# Tuning a nanobody against peroxisomal membrane protein 11A-like

Target, peroxisomal membrane protein 11A-like from Asteroidea: MSQHQQTLLRNFIKFTSYTEGRDKLYRVTQYASRFLLWYYTNYGGPKNTVQTVQNLESAVTTSRKLFRMFRSAEFAQKAMDMLALTDDVQRLLTVIGYSGKALWLLVDHLIWFGKTDIYSVDTKKWSQRSAWCWLIALVSLTLNDLRKIQLLARRAADMQRAGTIKSMQGAELQRDIQKAHLQLIIDASDLLIPLSVLGYVSKGWGALGGVVSSVVAIHVVWNKNVHGQ

Starting nanobody, numbered sequentially rather than by an antibody scheme: QVQLVESGGGLVQPGGSLRLSCAASGIIYNDPKMGWYRQAPGKQRELVARSSSLGRTVYADSVKGRFTISRDNDKSTVYLQMNSLKPEDTAVYYCNIEQFYDDDHDVDDSWGQGTQVTVSS

All structures and binding outcomes here are computed, and none has been measured.

## The middle of CDR3

Are D103Q and H105N likely to make the binder stickier toward the target?

Prediction: No, likely less sticky. Binder D103 originally forms a salt bridge with target R64, while binder H105 hydrogen-bonds to target W104, D108 and S130. The variant cannot be placed reliably, so neither mutation can be singled out. The starting sequence remains the working design.

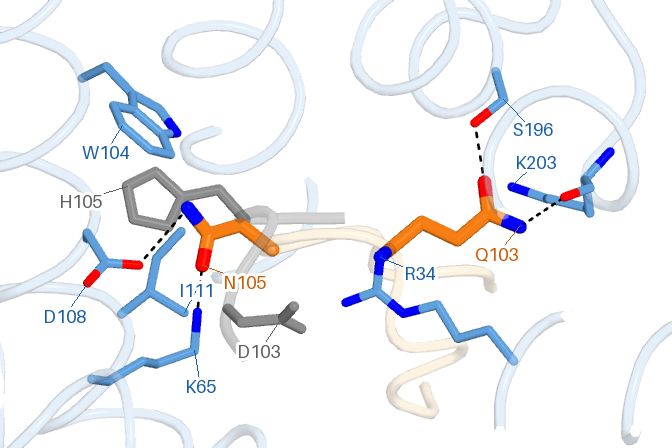
H105N and D103Q, with old side chains gray, new ones orange, and target residues including R34, W104 and D108 blue. Dashes in these pictures mark polar contacts in a single prediction; some don't hold up in repeat predictions, and the text doesn't count them.

How do D103Q, H105N and D106E together rate as a modification?

Prediction: Harmful, most likely. Binder D106 touches target V197 and pairs with target K203. Glutamate keeps that charge on a longer arm, but the binding mode is again uncertain, and the variant is dropped.

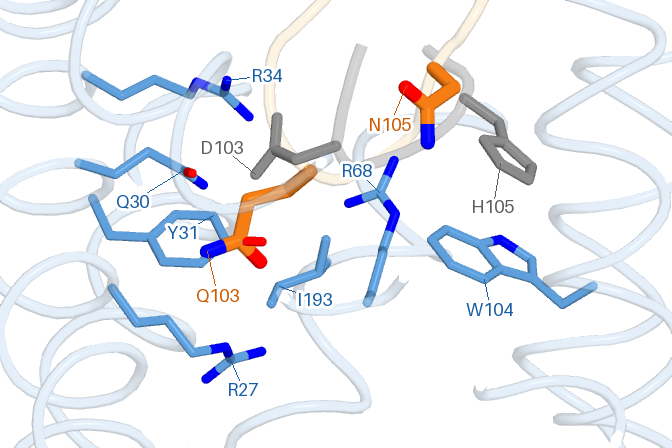
H105N and D103Q laid onto the earlier design's pose, with target Q30, Y31, R68 and W104.

What is the effect of I28T, K33R and H105N on binding?

Prediction: Positive. Binder R33 keeps lysine's links to the target's G114 backbone and D117, and adds a hydrogen bond to target T123, plausibly because arginine offers more donors. Binder N105 makes fewer contacts than histidine but still bonds to target S130 and the backbones of W104 and S127. Binder T28 only grazes the target, and neighboring I27 loses some packing. Credit cannot be divided, and all three mutations enter the working design.

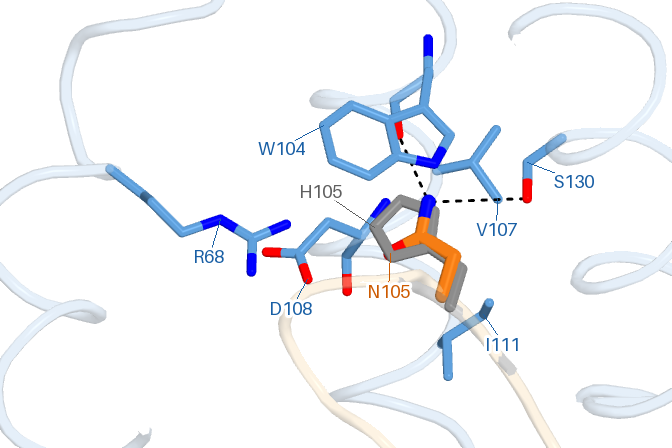
H105N with target W104, D108, I111 and S130.

Do Y101D and D106L undermine what the working design already does well?

Prediction: Yes, severely. Binder Y101 rests against target K203, which also pairs with binder D106. The mutations remove the ring and relocate the negative charge, perhaps leaving that lysine poorly served, though no dependable model emerges. Neither is kept.

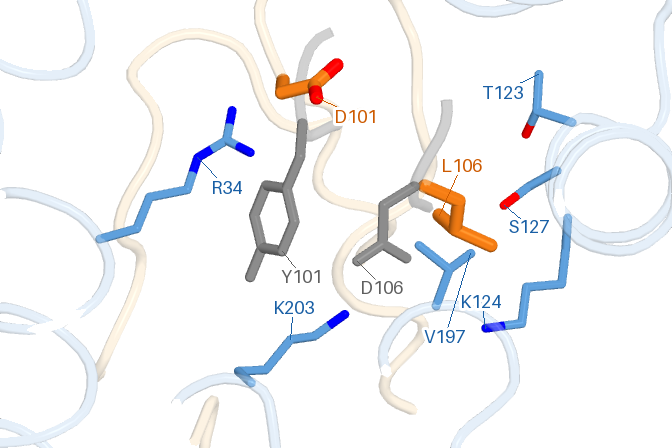
D106L and Y101D laid onto the earlier design's pose, with target R34, V197 and K203.

## CDR1 and CDR2 alongside CDR3

Are N30K, R56K and N105H likely to make the binder stickier?

Prediction: No, likely far less sticky. Binder N30 only brushes target S58, while binder R56 bonds to the target's T116 backbone and lies against D117. Histidine at binder position 105 fits in the starting design, so its return is no obvious explanation. The variant has no trustworthy placement and is discarded.

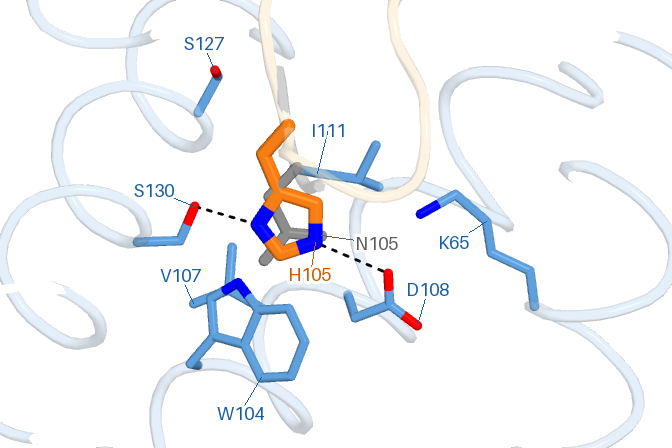
N105H with target W104, D108, S127 and S130.

How do S52N and D103Q rate as a modification?

Prediction: Beneficial, most likely. Binder N52 trades serine's hydrogen bond with target D117 for one with the T116 backbone, and touches both residues. Binder Q103 gives up salt bridges to target R64 and R68, but keeps its backbone bond to R68 and lies against target Q30 and Y31. That snugger fit may offset the lost charge.

Both mutations are carried forward. The working design now contains D103Q and H105N, the pair that fares worse in the starting sequence, so their effect seems to depend on the residues around them.

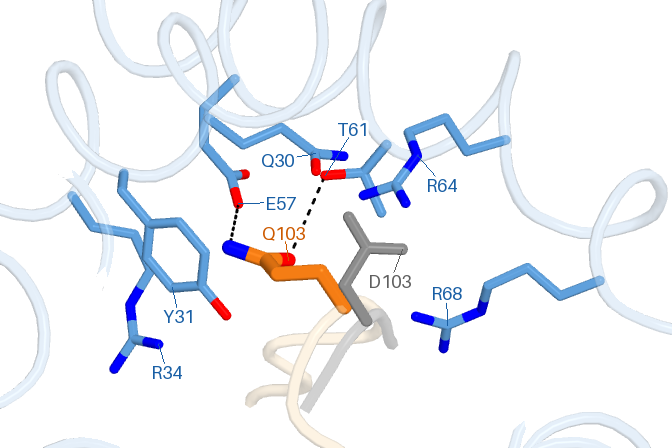
D103Q with target Q30, Y31, R64 and R68.

What do N105H and D106E do to binding?

Prediction: Negative, and strongly so. Both enlarge side chains in a closely engaged stretch, where binder N105 meets target W104 and S130 and binder D106 pairs with target K203. Crowding is possible, but the model is too uncertain to show it. The working design stands.

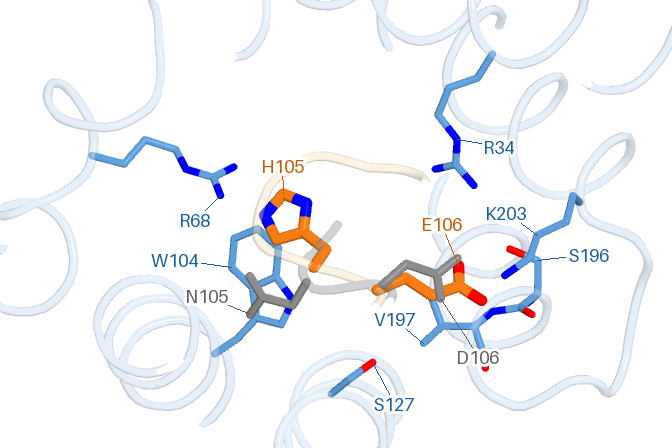
N105H and D106E laid onto the earlier design's pose, with target W104, S127 and K203.

Do Y29S, P32Y and Y101W undermine the working design's strengths?

Prediction: No, they build on them substantially. Binder Y101 leans on target R34, whereas the broader tryptophan also covers target L37 and E57. An indole suits such a patch, since it can lie against both an arginine and a greasy leucine. Binder S29 surrenders tyrosine's contact with target L37, but binder T28 now settles against target L37 and T41. Binder position 32 has no consistent contact before or after, so any effect there is probably indirect. All three are adopted, with their individual shares unknown.

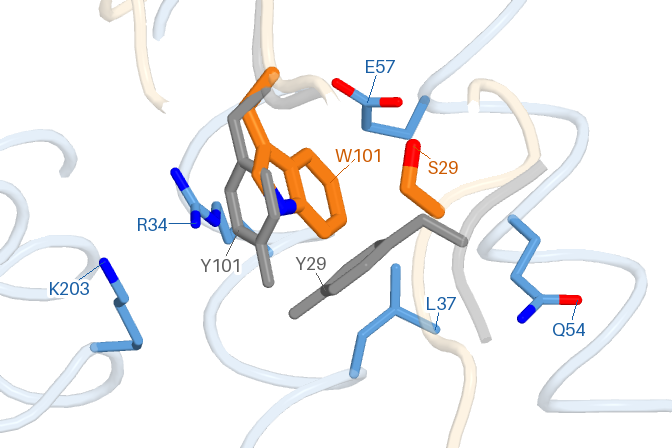
Y101W and Y29S with target R34, L37, Q54 and E57.

## Along CDR3 and its flanks

Are G26F, N105S and V107A likely to make the binder stickier?

Prediction: No, likely much less sticky. Binder V107 nestles against target T123, K124 and S127, and binder N105 against target W104, D108 and I111. Shrinking both could leave gaps, while G26F adds bulk where the binder just skims target T41. No reliable complex confirms either idea, and the variant is set aside.

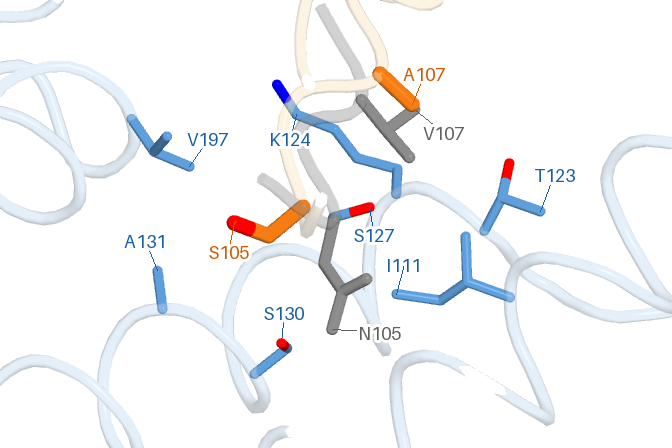
N105S and V107A with target I111, T123, K124 and S127.

How do T28K, D104N and D109E rate as a modification?

Prediction: Very harmful, most likely. Binder N104 still sits among target Y31, W134 and I193 but, being neutral, loses aspartate's salt bridge to target R34. Binder E109 lets go of target K124 despite keeping its charge, and binder K28 loses threonine's contact with target L37. Both charge and reach seem to matter, and none of the mutations is retained.

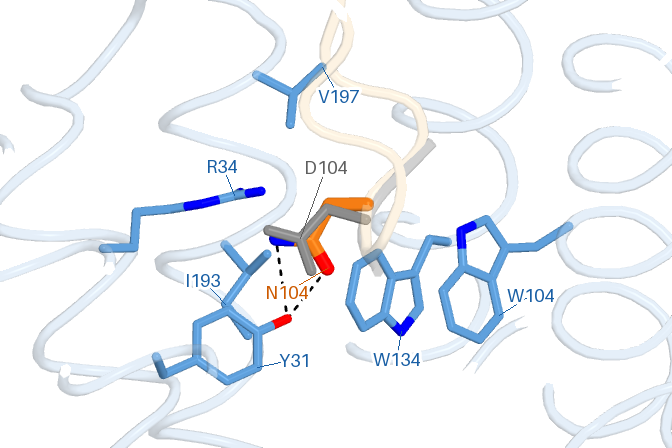
D104N with target Y31, R34, W134 and I193.

What is the effect of F100M and Q103E on binding?

Prediction: Negative, by a wide margin. Binder E103 gains salt bridges to target R27, R64 and R68. However, binder M100 touches only target K115, where phenylalanine also covers I111 and T123. Elsewhere, binder D109 releases target K124 as binder D108 picks it up. The lost aromatic packing may outweigh the new charge pairs, or an acid may suit position 103 less than it appears to. The working design is unchanged.

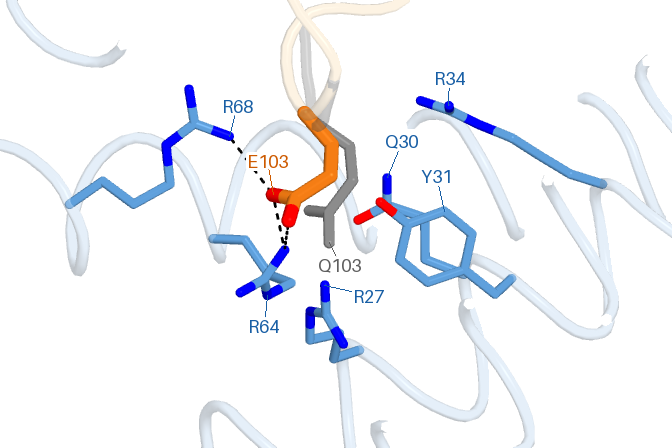
Q103E with target R27, R64 and R68.

Do V58I, F100M and D102S undermine what the working design does well?

Prediction: Yes, severely. The F100 ring is again removed, and serine cannot reproduce binder D102's salt bridges to target K65 and K115. V58I adds a little bulk beside target D117. The first two look the likelier causes, but the variant's position is unresolved, and it is dropped.

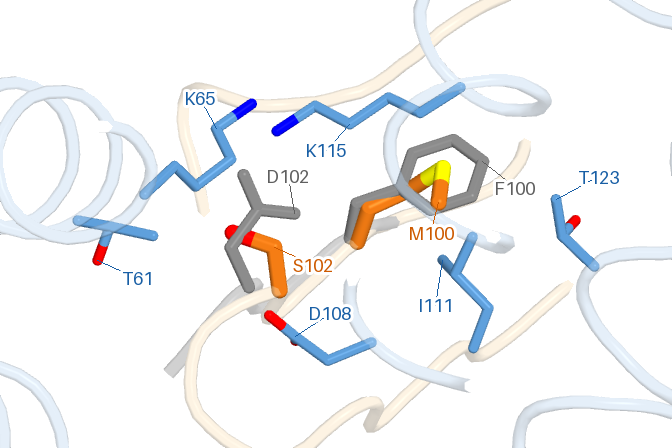
D102S and F100M with target K65, I111, K115 and T123.

Are F100A, W101R and V107Q likely to make the binder stickier?

Prediction: No, likely far less sticky. Both aromatic rings go, a positive charge arrives where binder W101 meets target R34, and a polar chain replaces binder V107 beside target T123. Lost packing and repulsion are reasonable guesses, given no credible model of the complex. Nothing carries over.

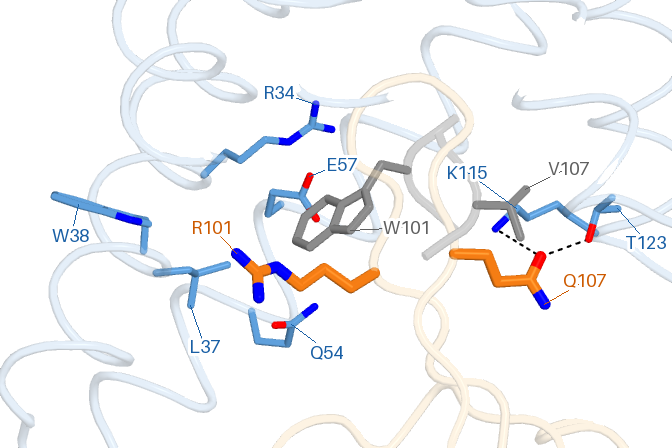
V107Q and W101R with target R34, L37, E57 and T123.

## Around the target's K115, T116 and D117

How do T28F, N52R and D106A rate as a modification?

Prediction: Very harmful, most likely. Binder D106 now pairs with both target R34 and K203, which alanine cannot do. Large side chains also replace binder T28, against target L37 and T41, and binder N52, bonded to target T116 and D117. The placement is too doubtful to separate lost charge from crowding, and the variant is discarded.

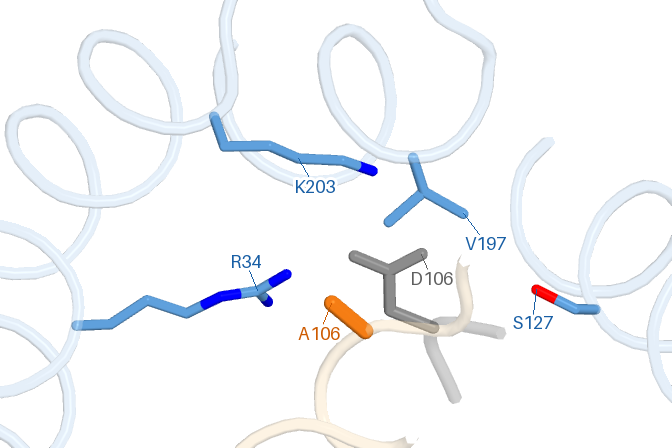
D106A laid onto the earlier design's pose, with target R34, V197 and K203.

What do R33M, N52Q and R56E do to binding?

Prediction: Negative, and markedly so. Methionine cannot replace binder R33's salt bridge to target D117 or its bonds to target G114 and T123. Binder E56 puts an acid near that same aspartate, and binder Q52 lengthens a hydrogen-bonding side chain. A charge mismatch is plausible, though no firm binding mode emerges. The working design stays.

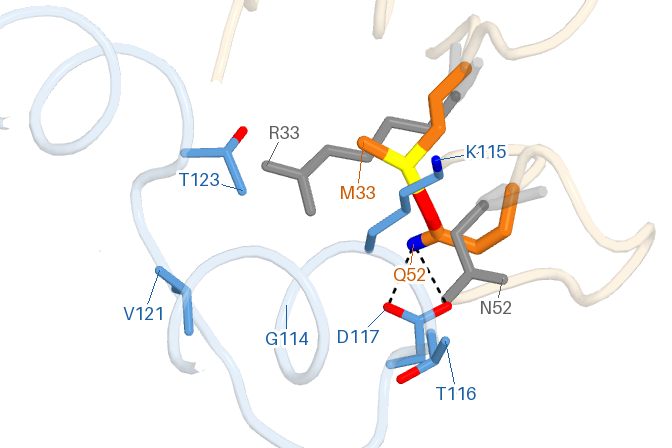
R33M and N52Q with target G114, T116, D117 and T123.

Do D31N, L54Y and D109E undermine the working design's strengths?

Prediction: Yes, considerably. Binder Y54 keeps leucine's contact with target T116 and adds a hydrogen bond to target K115. But binder N31 loses its salt bridge to that lysine, binder E109 touches target K124 without pairing with it, and binder D102 loses its bridge to target K65. The new bond apparently cannot repay these losses, and the mutations are not kept.

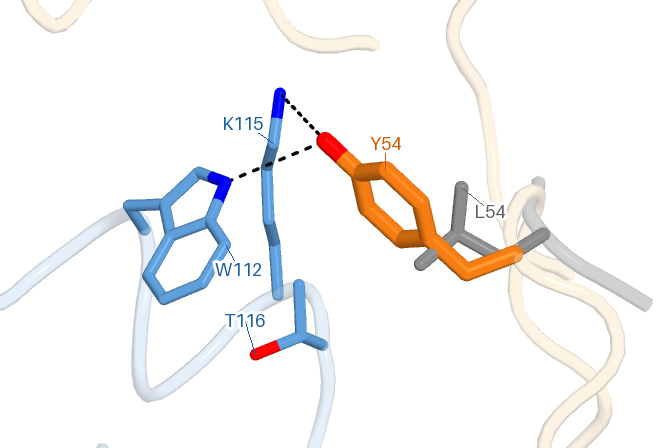
L54Y with target W112, K115 and T116.

## What this target wants

The best design carries I28T, Y29S, P32Y, K33R, S52N, Y101W, D103Q and H105N. It has a confidently modelled interface and is predicted to bind far better than the starting nanobody.

Final sequence: QVQLVESGGGLVQPGGSLRLSCAASGITSNDYRMGWYRQAPGKQRELVARSNSLGRTVYADSVKGRFTISRDNDKSTVYLQMNSLKPEDTAVYYCNIEQFWDQDNDVDDSWGQGTQVTVSS

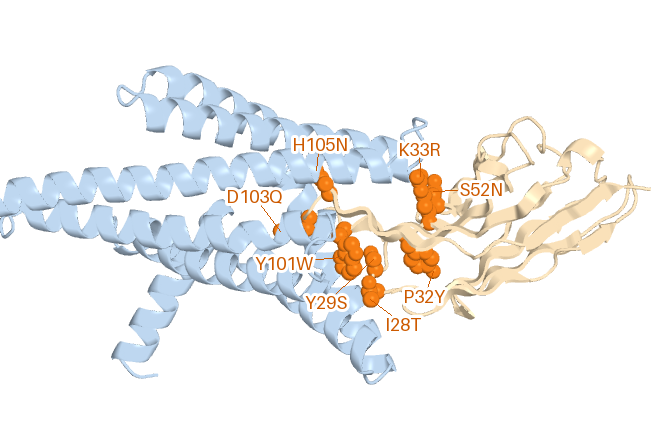
The whole final complex, with the target pale blue, the binder pale orange, and side chains that differ from the start as orange spheres.

Because every variant combines mutations, the preferences at single positions are inferences. The predictions favor aspartates facing the target's basic residues: binder D31 and D102 at K115, D104 and D106 at R34, D106 also at K203, and D109 at K124. The target's acidic D117 calls for the reverse, supplied by binder R33 and R50.

For packing, they favor binder F100 against target I111 and T123, binder W101 across target R34 and L37, and binder V107 beside target K124 and S127. Neutral polar side chains suit binder positions 28 (threonine), 52 and 105 (asparagine) and 103 (glutamine), at least in combination.

The predictions argue against removing the rings at binder positions 100 and 101, replacing D106, lengthening D109, or stripping the charge from D31, R33, D102 or D104. Nor do they reward charge for its own sake: a variant can gain salt bridges and still be predicted to bind far worse.